# Antibody variants against a bacterial YcfA-like protein

A valine in a loop of the YcfA-like protein, flanked by a glycine and a cysteine, lay where the two chains of a designed antibody Fv met the target. The structures and outcomes described here all came from computational prediction, and real binding may differ.

Target sequence: MAKYHQKKEISKAIEYAVGRGWTYEEHKRGHACGSLKCPGVCLVFVSSTPRNAGNHAKDIRRKIDNCPCGT

Starting design: VH: EVQLVQSGAEVKKPGASVKVSCKASGYTFTDHTMHWVRQAPGQGLEWIGYIYLKKGRTTYRRKFQGRVTMTADTSTSTVYMELSSLRSEDTAVYYCARTGSTPDTRRSLPYWGQGTLVTVSS VL: DVQVTQSPSSLSASVGDRVTITCRSSQSIEDEYGPILISWYLHKPGKAPQLLIYEDSNRASGVPDRFSGSGSGTDFTLTISSLQPEDFATYYCQQAYYNEFTFGQGTKVEIK

Predicted complex (target, then binder):
């Protein structure tokens, strides 16, 4: 289950975006894990060490769904 | 070769509307996002908004919300920007501009139309 | 929304000079270690703007290597290592955070 991220809920949120044509790029340093880039202009940051994995996953999903290239 | 060809110059009175066209060629029209940017005399570049052509969805800078409408005609590969309730400060050269094709270039504008001068005067 | 401010507003320089233009964002980006969504453009009167640099430091196709970009946090720079006669123009930075674009006010570079 941890294809993109150590936390299962976050990895599933990334899989959701990738399945909708987004690109996931990993960062090698700092507190951030990576970025999701849509086929348009949207970018969603993904934390490697979120305070709450479930809330972060819900936030990622919401940002994807609200992007013009989301649904 | 990507080309963006815009409609000709317009002279308008305050309170009128203007509709500028941008005809695209040399690529798959619906695969990209088209932006509009203007430059008033003596001023810098000002971003107006964009249309995501695959879904026809738009985002406008807040100051233009309610006055600007961007549409597209996929059969002619043409994007339109309509600005209503024109004022003298809307006098500017209006550009259409297309984003790049890769995840790294989709938040920059490598392709530009030639510009359309819109003059608002009484 | 995020604003970007350029400095200086204008400068005069000689052919061969090193020129540095600064772009500062009004707010910290959401992730300071993520991709830097700053682009740089060249604009000459009567012509469309030309993309020089995207994502902070990548040169666009066909752009000479005398143009380079760098930056972090809220501070970003465009450097022209050896100014050429064709480089007199107005330069703009552009940010793309939060699903919106914002241009800086521009820096006019004049050749002495």
């Amino acid at each position: 289950m941890a294809k993109y991220h150590q936390k299962k809920e976050i990895s599933k949120a990334i899989e959701y975006a990738v399945g909708r044509g987004w690109t996931y790029e990993e960062h090698k340093r700092g507190h951030a894990c990576g970025s999701l880039k849509c086929p348009g202009v949207c970018l969603v940051f993904v934390s490697s060490t979120p305070r709450n994995a479930g809330n972060h996953a819900k936030d990622i999903r919401r940002k994807i769904d609200n992007c013009p290239c989301g649904t | 070769e990507v080309q963006l060809v815009q409609s000709g110059a317009e002279v308008k009175k305050p309170g009128a509307s203007v509709k500028v066209s941008c005809k695209a060629s040399g690529y798959t029209f619906t695969d990209h996002t088209m932006h509009w940017v203007r430059q008033a005399p003596g001023q810098g570049l000002e971003w107006i908004g964009y249309i995501y052509l695959k879904k026809g969805r738009t985002t406008y800078r807040r100051k233009f919300q309610g006055r600007v409408t961007m549409t597209a005609d996929t059969s002619t590969s043409t994007v339109y920007m309509e600005l209503s309730s024109l004022r003298s400060e809307d006098t500017a050269v209006y550009y259409c501009a297309r984003t790049g094709s890769t995840p790294d270039t989709r938040r920059s504008l490598p392709y530009w139309g030639q510009g359309t001068l819109v003059t608002v005067s009484s | 929304d995020v604003q970007v401010t350029q400095s200086p507003s204008s400068l005069s320089a000689s052919v061969g000079d090193r020129v540095t233009i600064t772009c500062r964002s009004s707010q910290s980006i959401e992730d300071e270690y993520g991709p830097i969504l700053i682009s740089w453009y060249l604009h000459k009167p009567g012509k469309a703007p030309q993309l020089l640099i995207y994502e902070d430091s990548n040169r666009a196709s066909g752009v000479p290597d005398r143009f380079s970009g760098s930056g972090s946090g809220t501070d970003f720079t465009l450097t022209i290592s050896s100014l050429q006669p064709e480089d007199f123009a107005t330069y703009y930075c552009q940010q793309a955070y939060y699903n919106e674009f914002t241009f800086g006010q521009g820096t006019k570079v004049e050749i002495k």

Numbering is sequential along each chain. Binder residues carry the prefix VH or VL, and unprefixed residues belong to the target.

At the start, VH Y50, VH R107 and VL F101 surrounded that valine, V41. CDR-H2 covered the target's tail around P68, CDR-L1 lay over the strand residue F45, and VH D104 and VL E55 formed salt bridges with K37. Each round edited the working design, the best variant so far.

## VH K55→R and VL G34→A

The variant with VH K55→R and VL G34→A came out behind in the prediction and was set aside. VH K55 had hydrogen-bonded to the backbone of T71, while VL G34 had grazed H27 and F45. The variant could not be placed reliably on the target, leaving the cause open.

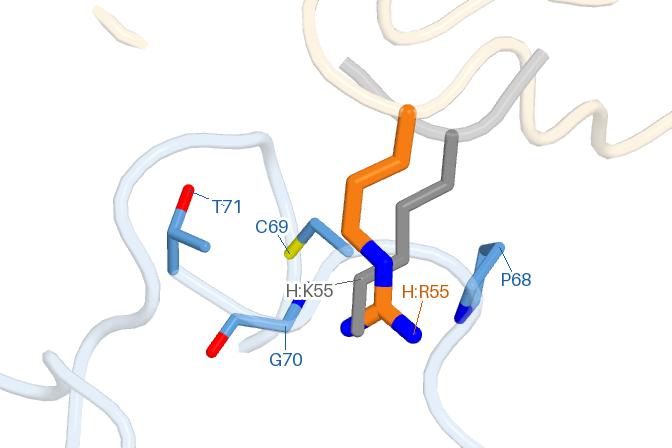
VH K55→R beside target P68, C69 and T71, with the old side chain gray, the new one orange and target residues blue. The close-ups each come from a single predicted structure, whose polar contacts are dashed; the text counts only contacts that most of the models share.

## VH P103→I and VL I36→V

Together, VH P103→I and VL I36→V were predicted to stabilize the complex greatly, and both were kept. In CDR-H3, the proline had rested on T23, whereas isoleucine lay against K37, whose long aliphatic stem suits a hydrophobic neighbour. VL residue 36 made no consistent contact in either form. Elsewhere, VH T33 reached V41, VL P35 exchanged K37 for F45, and VL Y98 gained a backbone-to-backbone hydrogen bond with L43, suggesting that the Fv had settled differently.

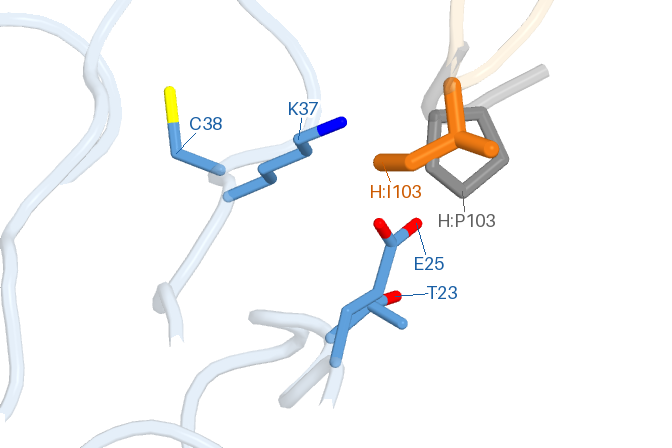
VH P103→I near target T23, E25 and K37.

## VH R106→P and VL E32→N

With VH R106→P and VL E32→N, the modelled interaction became much weaker, and neither was kept. VH R106 had hydrogen-bonded to the backbone of P39, and VL E32 had touched F45. No dependable arrangement emerged, but proline has no hydrogen-bond donor and could not have maintained that bond.

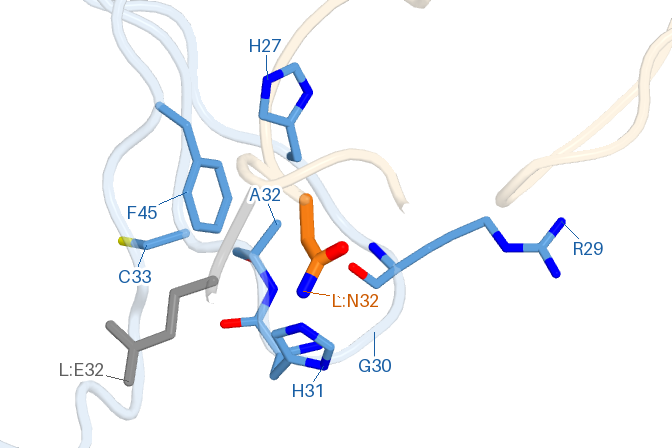
VL E32→N overlaid on the working design's pose, near target R29, H31 and F45.

## VH T58→R and VL Y33→F

Pairing VH T58→R with VL Y33→F put the variant far behind in the prediction. The original residues had only brushed P68 and F45, respectively, and the new complex was too uncertain to interpret. Such light contacts did not explain the loss.

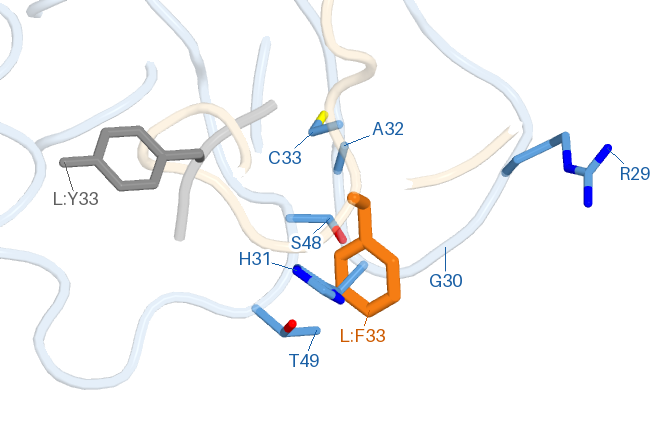
VL Y33→F overlaid on the working design's pose, near target R29, G30 and H31.

## VH Y52→M and VL G34→L

VH Y52→M and VL G34→L were predicted to destabilize the complex. The CDR-H2 tyrosine had spanned G40, P68 and C69, and methionine lost G40. VL residue 34 stayed at the fringe of F45. A broad ring may bridge the two target loops better than a flexible chain.

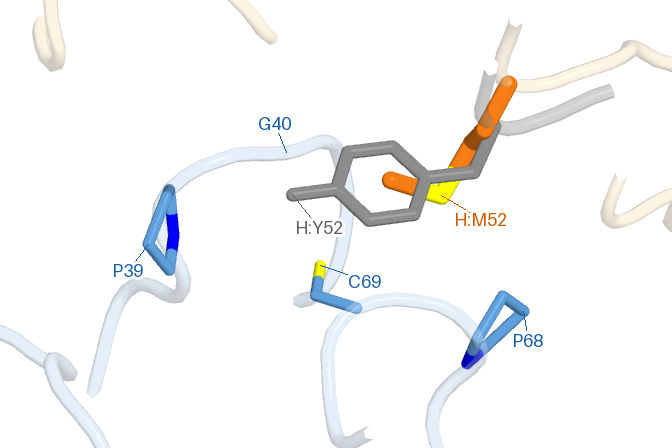
VH Y52→M beside target G40, P68 and C69.

## VL Y33→F and VL E55→A

The modelled interaction weakened sharply with VL Y33→F and VL E55→A. Phenylalanine skimmed F45 as tyrosine had, while alanine removed the CDR-L2 salt bridge to K37. The lost charge pair was a plausible cause, although VL Y33→F had now appeared in two poor variants and might have contributed.

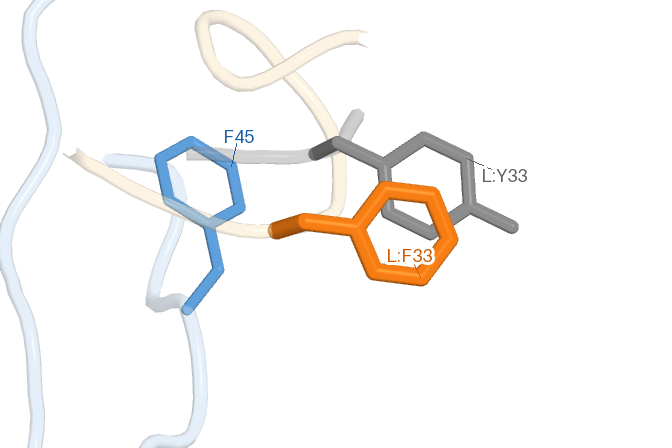
VL Y33→F beside target F45.

## VL Y98→W and VL N99→E

The CDR-L3 edits VL Y98→W and VL N99→E came out far behind in the prediction. The tyrosine had hydrogen-bonded to the backbones of L43, K63 and C67, and the asparagine had lain loosely by V41, C42 and P68. The variant's placement was uncertain, but a carboxylate beside that nonpolar patch may have been costly.

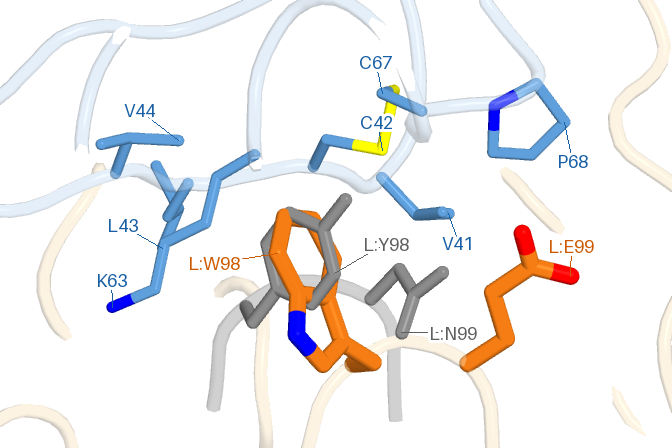
VL Y98→W and VL N99→E near target V41, L43, K63 and P68.

## VH R107→E and VL Y33→L

A large destabilization was predicted for VH R107→E with VL Y33→L. Despite its like charge, VH R107 had lain against K37, also touching V41 and L43 and hydrogen-bonding to the G40 and V41 backbone. VL Y33 had only grazed F45. No reliable geometry resulted, but glutamate's inability to donate hydrogen bonds may have outweighed any attraction to K37.

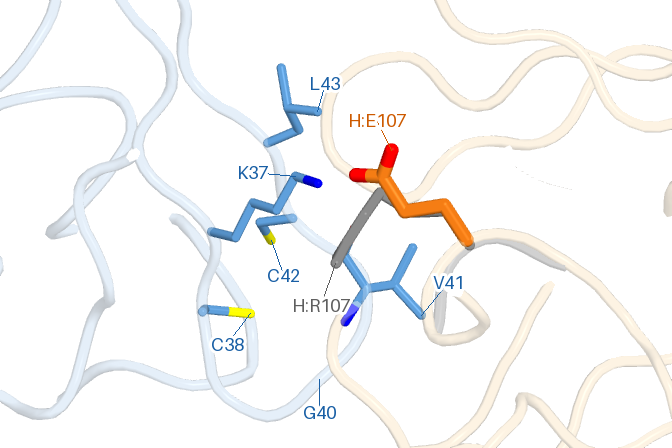
VH R107→E overlaid on the working design's pose, near target K37, G40, V41 and L43.

## VH I103→V and VL G34→P

VH I103→V and VL G34→P left the prediction essentially level, and the working design was retained. Valine preserved the contact with K37 and added T23, while proline, like glycine, scarcely met F45. Either branched hydrophobic residue therefore seemed acceptable at VH position 103.

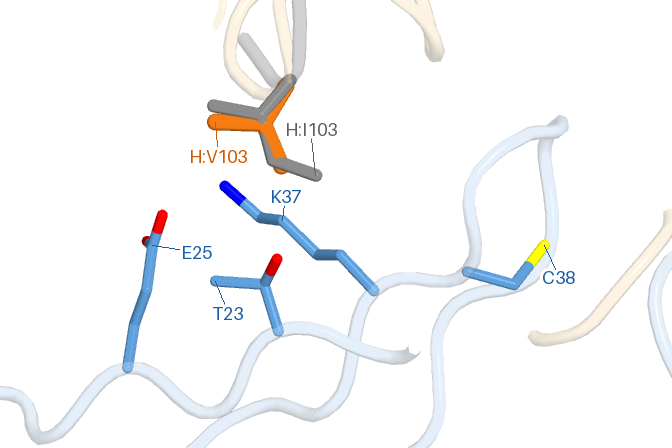
VH I103→V near target T23, E25 and K37.

## VH K55→R and VH I103→P

Combining VH K55→R with VH I103→P made the modelled interaction much weaker. Arginine rested on T71, which lysine had only brushed, and proline traded K37 for T23. The VH T33 contact with V41 and the VL Y98 bond to L43 both disappeared. This reversal, with VL V36 still present, pointed to VH position 103 as a source of the earlier gain, though the arginine prevented a clean test.

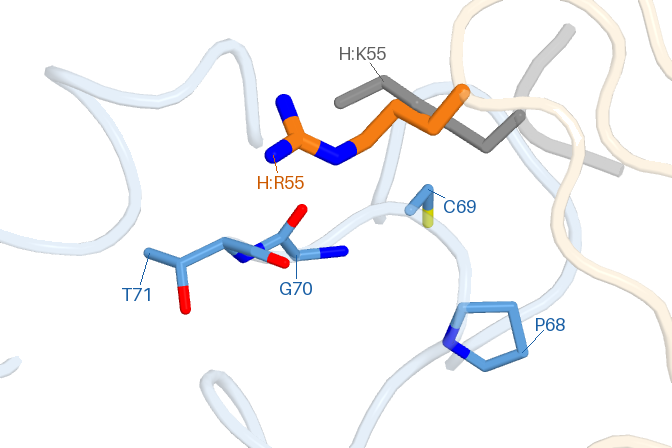
VH K55→R beside target P68, C69 and T71.

## VH T59→L and VL P35→M

VH T59→L and VL P35→M came out ahead in the prediction and entered the working design. Leucine settled against P68, which threonine had hardly reached, and methionine kept F45 while giving up H27. CDR-L1 also gained salt bridges from VL D31 to K63 and VL E32 to R51, and VL Y33 met S47. Closer nonpolar packing and a loop freed from proline could both have helped.

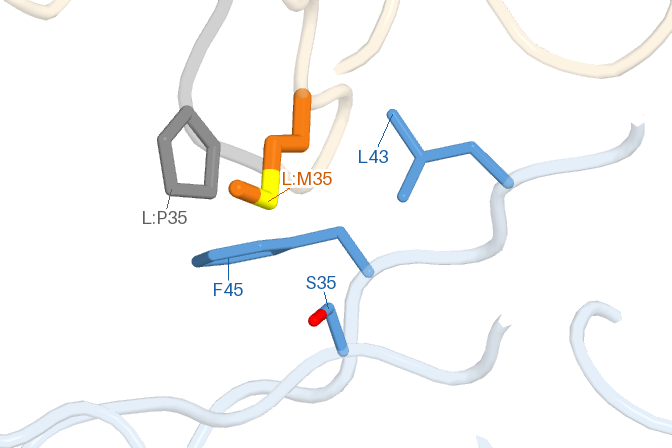
VL P35→M near target S35, L43 and F45, with the old binder overlaid on the new pose.

## VH Y50→I and VL Y97→W

The complex was predicted to be less stable with VH Y50→I and VL Y97→W. Isoleucine held V41 but lost P68, and tryptophan lost the VL tyrosine's faint contact with K63. VH T33, VH Y52 and VH L59 also shed contacts, suggesting that the VH Y50 ring helped seat its neighbours.

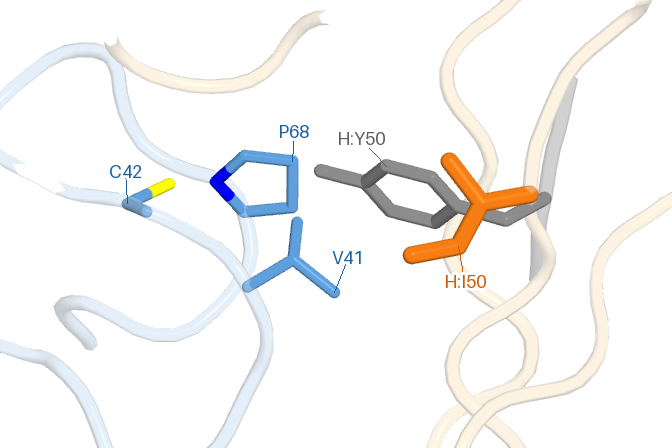
VH Y50→I beside target V41, C42 and P68.

## VH R57→H and VH R107→I

This round's edits, VH R57→H and VH R107→I, fell far behind in the prediction. VH R57 had covered P68 and hydrogen-bonded to T71, while VH R107 had bonded to the backbone from G40 to C42. The new interface was poorly defined, but histidine has less reach than arginine, and an isoleucine side chain offers no hydrogen bonds.

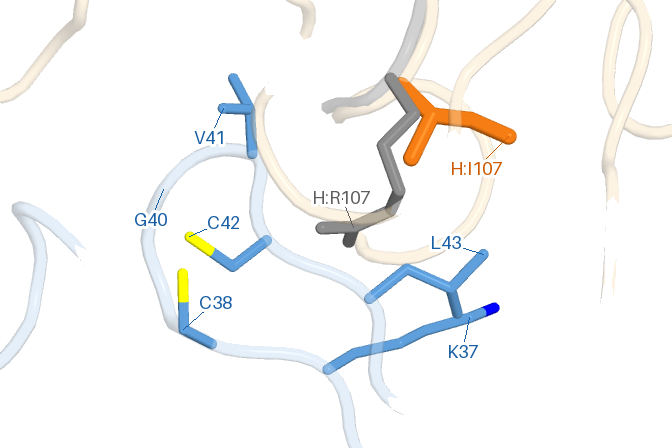
VH R107→I overlaid on the working design's pose, near target K37, G40, V41 and C42.

## VH R107→F and VL F101→M

VH R107→F and VL F101→M weakened the modelled interaction. The new VH phenylalanine lay against K37, C42 and L43 without arginine's backbone bonds, and neither edited position retained V41. Nearby contacts rearranged, including a new bond from VH T33 to the G40 backbone, but apparently did not compensate.

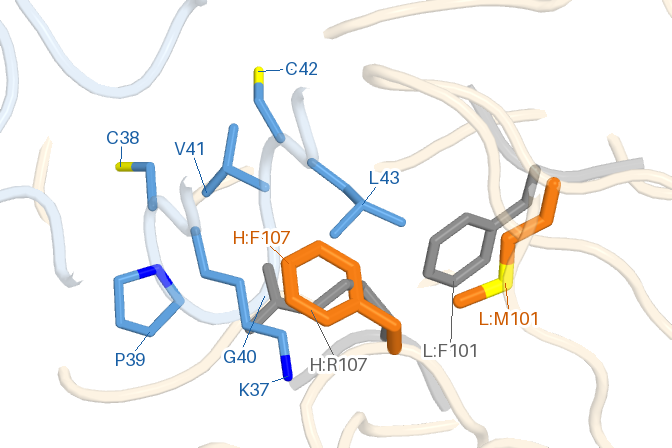
VH R107→F and VL F101→M around target K37, V41, C42 and L43.

## VH L59→Y and VL Y98→W

The modelled interaction grew stronger with VH L59→Y and VL Y98→W, and both were carried forward. Tyrosine touched P68 more lightly than leucine had. Tryptophan kept the backbone bonds to L43 and K63, gave up V44 and C67, and reached the helix residue N66. VL Y97 gained a hydrogen bond to K63, and VL M35 added H31 and A32. Neither edit was isolated, but the result cast suspicion on VL N99→E in the earlier tryptophan variant.

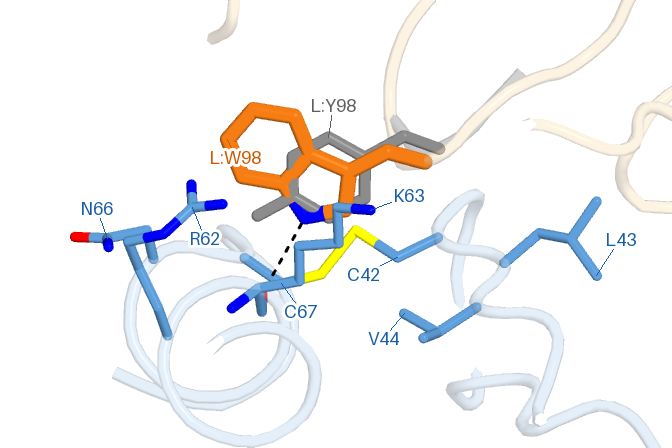
VL Y98→W near target L43, K63 and N66.

## VH I103→P and VH R106→P

VH I103→P and VH R106→P were predicted to destabilize the complex severely. They replaced the residues that had engaged K37 and P39, and no trustworthy placement was obtained. Each proline had already featured in a large loss, consistent with CDR-H3 needing these side chains or a less constrained backbone.

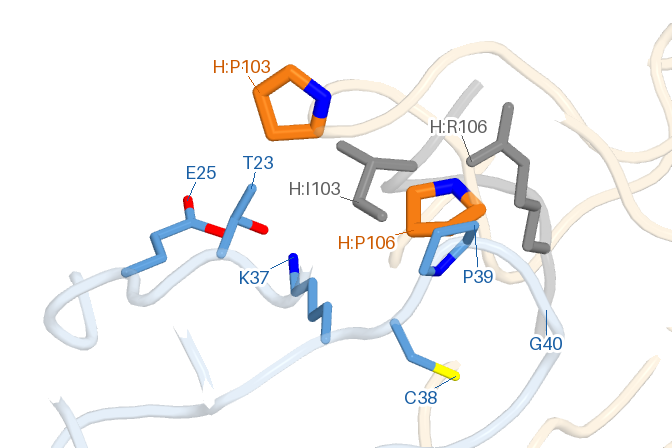
VH I103→P and VH R106→P near target T23, K37 and P39.

## VH Y52→N and VH K55→V

The prediction placed VH Y52→N with VH K55→V far behind the working design. The tyrosine had covered G40, P68 and C69, and the lysine had hydrogen-bonded to the C69 backbone. The new contacts were uncertain, but both shorter side chains may have failed to reach the target's tail.

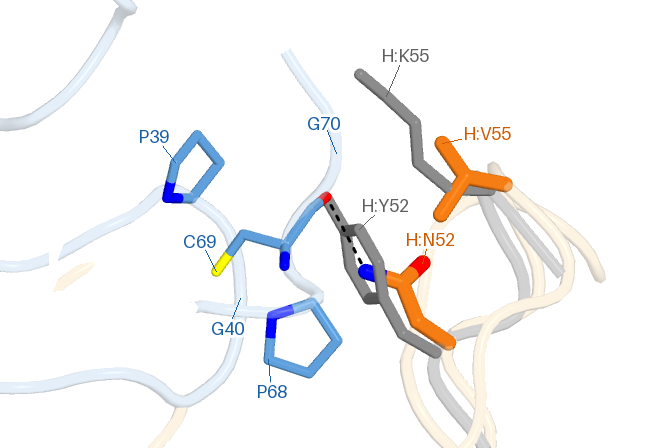
VH Y52→N and VH K55→V beside target G40, P68 and C69.

## VH T33→F and VH Y52→H

A much weaker modelled interaction followed VH T33→F and VH Y52→H. In CDR-H1, phenylalanine kept V41 and added G40, but histidine held none of the tyrosine's contacts. VH Y50 and VH R57 lost their packing against P68, VH R106 lost its packing against P39, and VL E55 approached the like-charged E25. The added bulk may have displaced the surrounding loops.

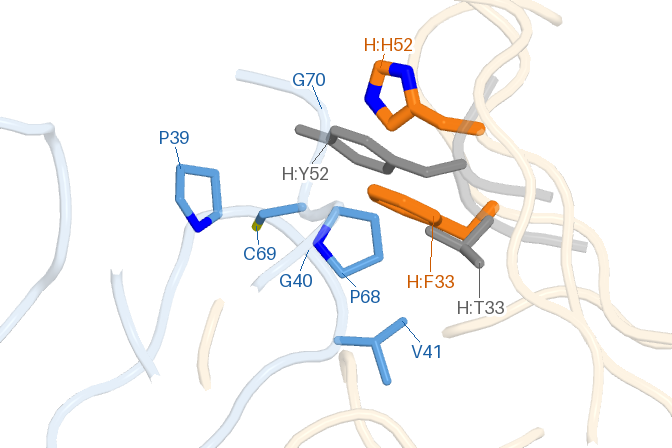
VH T33→F and VH Y52→H near target G40, V41 and P68.

## The design with VH T59→Y, VH P103→I, VL P35→M, VL I36→V and VL Y98→W

The best design carried these five net edits. It came out far ahead of the start in the prediction, with a confidently modelled interface.

Final design: VH: EVQLVQSGAEVKKPGASVKVSCKASGYTFTDHTMHWVRQAPGQGLEWIGYIYLKKGRTYYRRKFQGRVTMTADTSTSTVYMELSSLRSEDTAVYYCARTGSTIDTRRSLPYWGQGTLVTVSS VL: DVQVTQSPSSLSASVGDRVTITCRSSQSIEDEYGMVLISWYLHKPGKAPQLLIYEDSNRASGVPDRFSGSGSGTDFTLTISSLQPEDFATYYCQQAYWNEFTFGQGTKVEIK

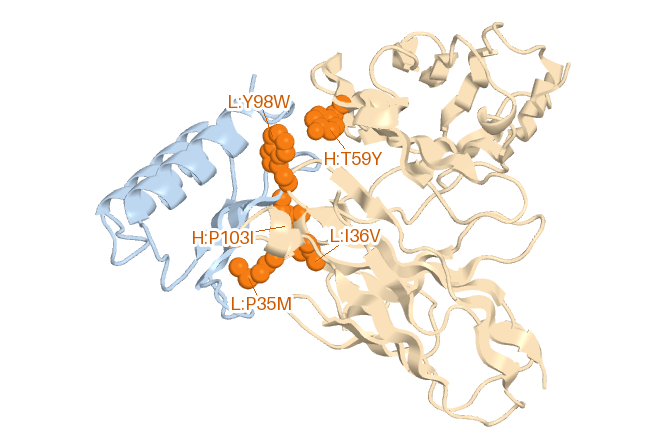
The final complex, with the target pale blue, the binder pale orange and side chains differing from the start as orange spheres.

Because edits came in pairs, preferences at single positions remained inferences. The predictions favored aromatic residues at VH 50, VH 52 and VL 101 around the patch formed by G40, V41 and P68, with a small threonine at VH 33. They favored arginines at VH 106 and VH 107 for hydrogen bonding to the backbone from P39 to C42, and long donors, VH K55 and VH R57, along the tail. K37 was best served by isoleucine or valine at VH 103 together with the carboxylates of VH D104 and VL E55.

Across the rest of the site, the favored design set VL M35 against F45 and VL W98 against the helix, with its backbone bonded to L43, while acidic CDR-L1 residues paired with K63 and R51. The predictions disfavored variants with proline at VH 103 or VH 106, glutamate at VH 107 or VL 99, alanine at VL 55, a replacement for VL Y33, or smaller side chains in place of the aromatic rings around V41 and P68.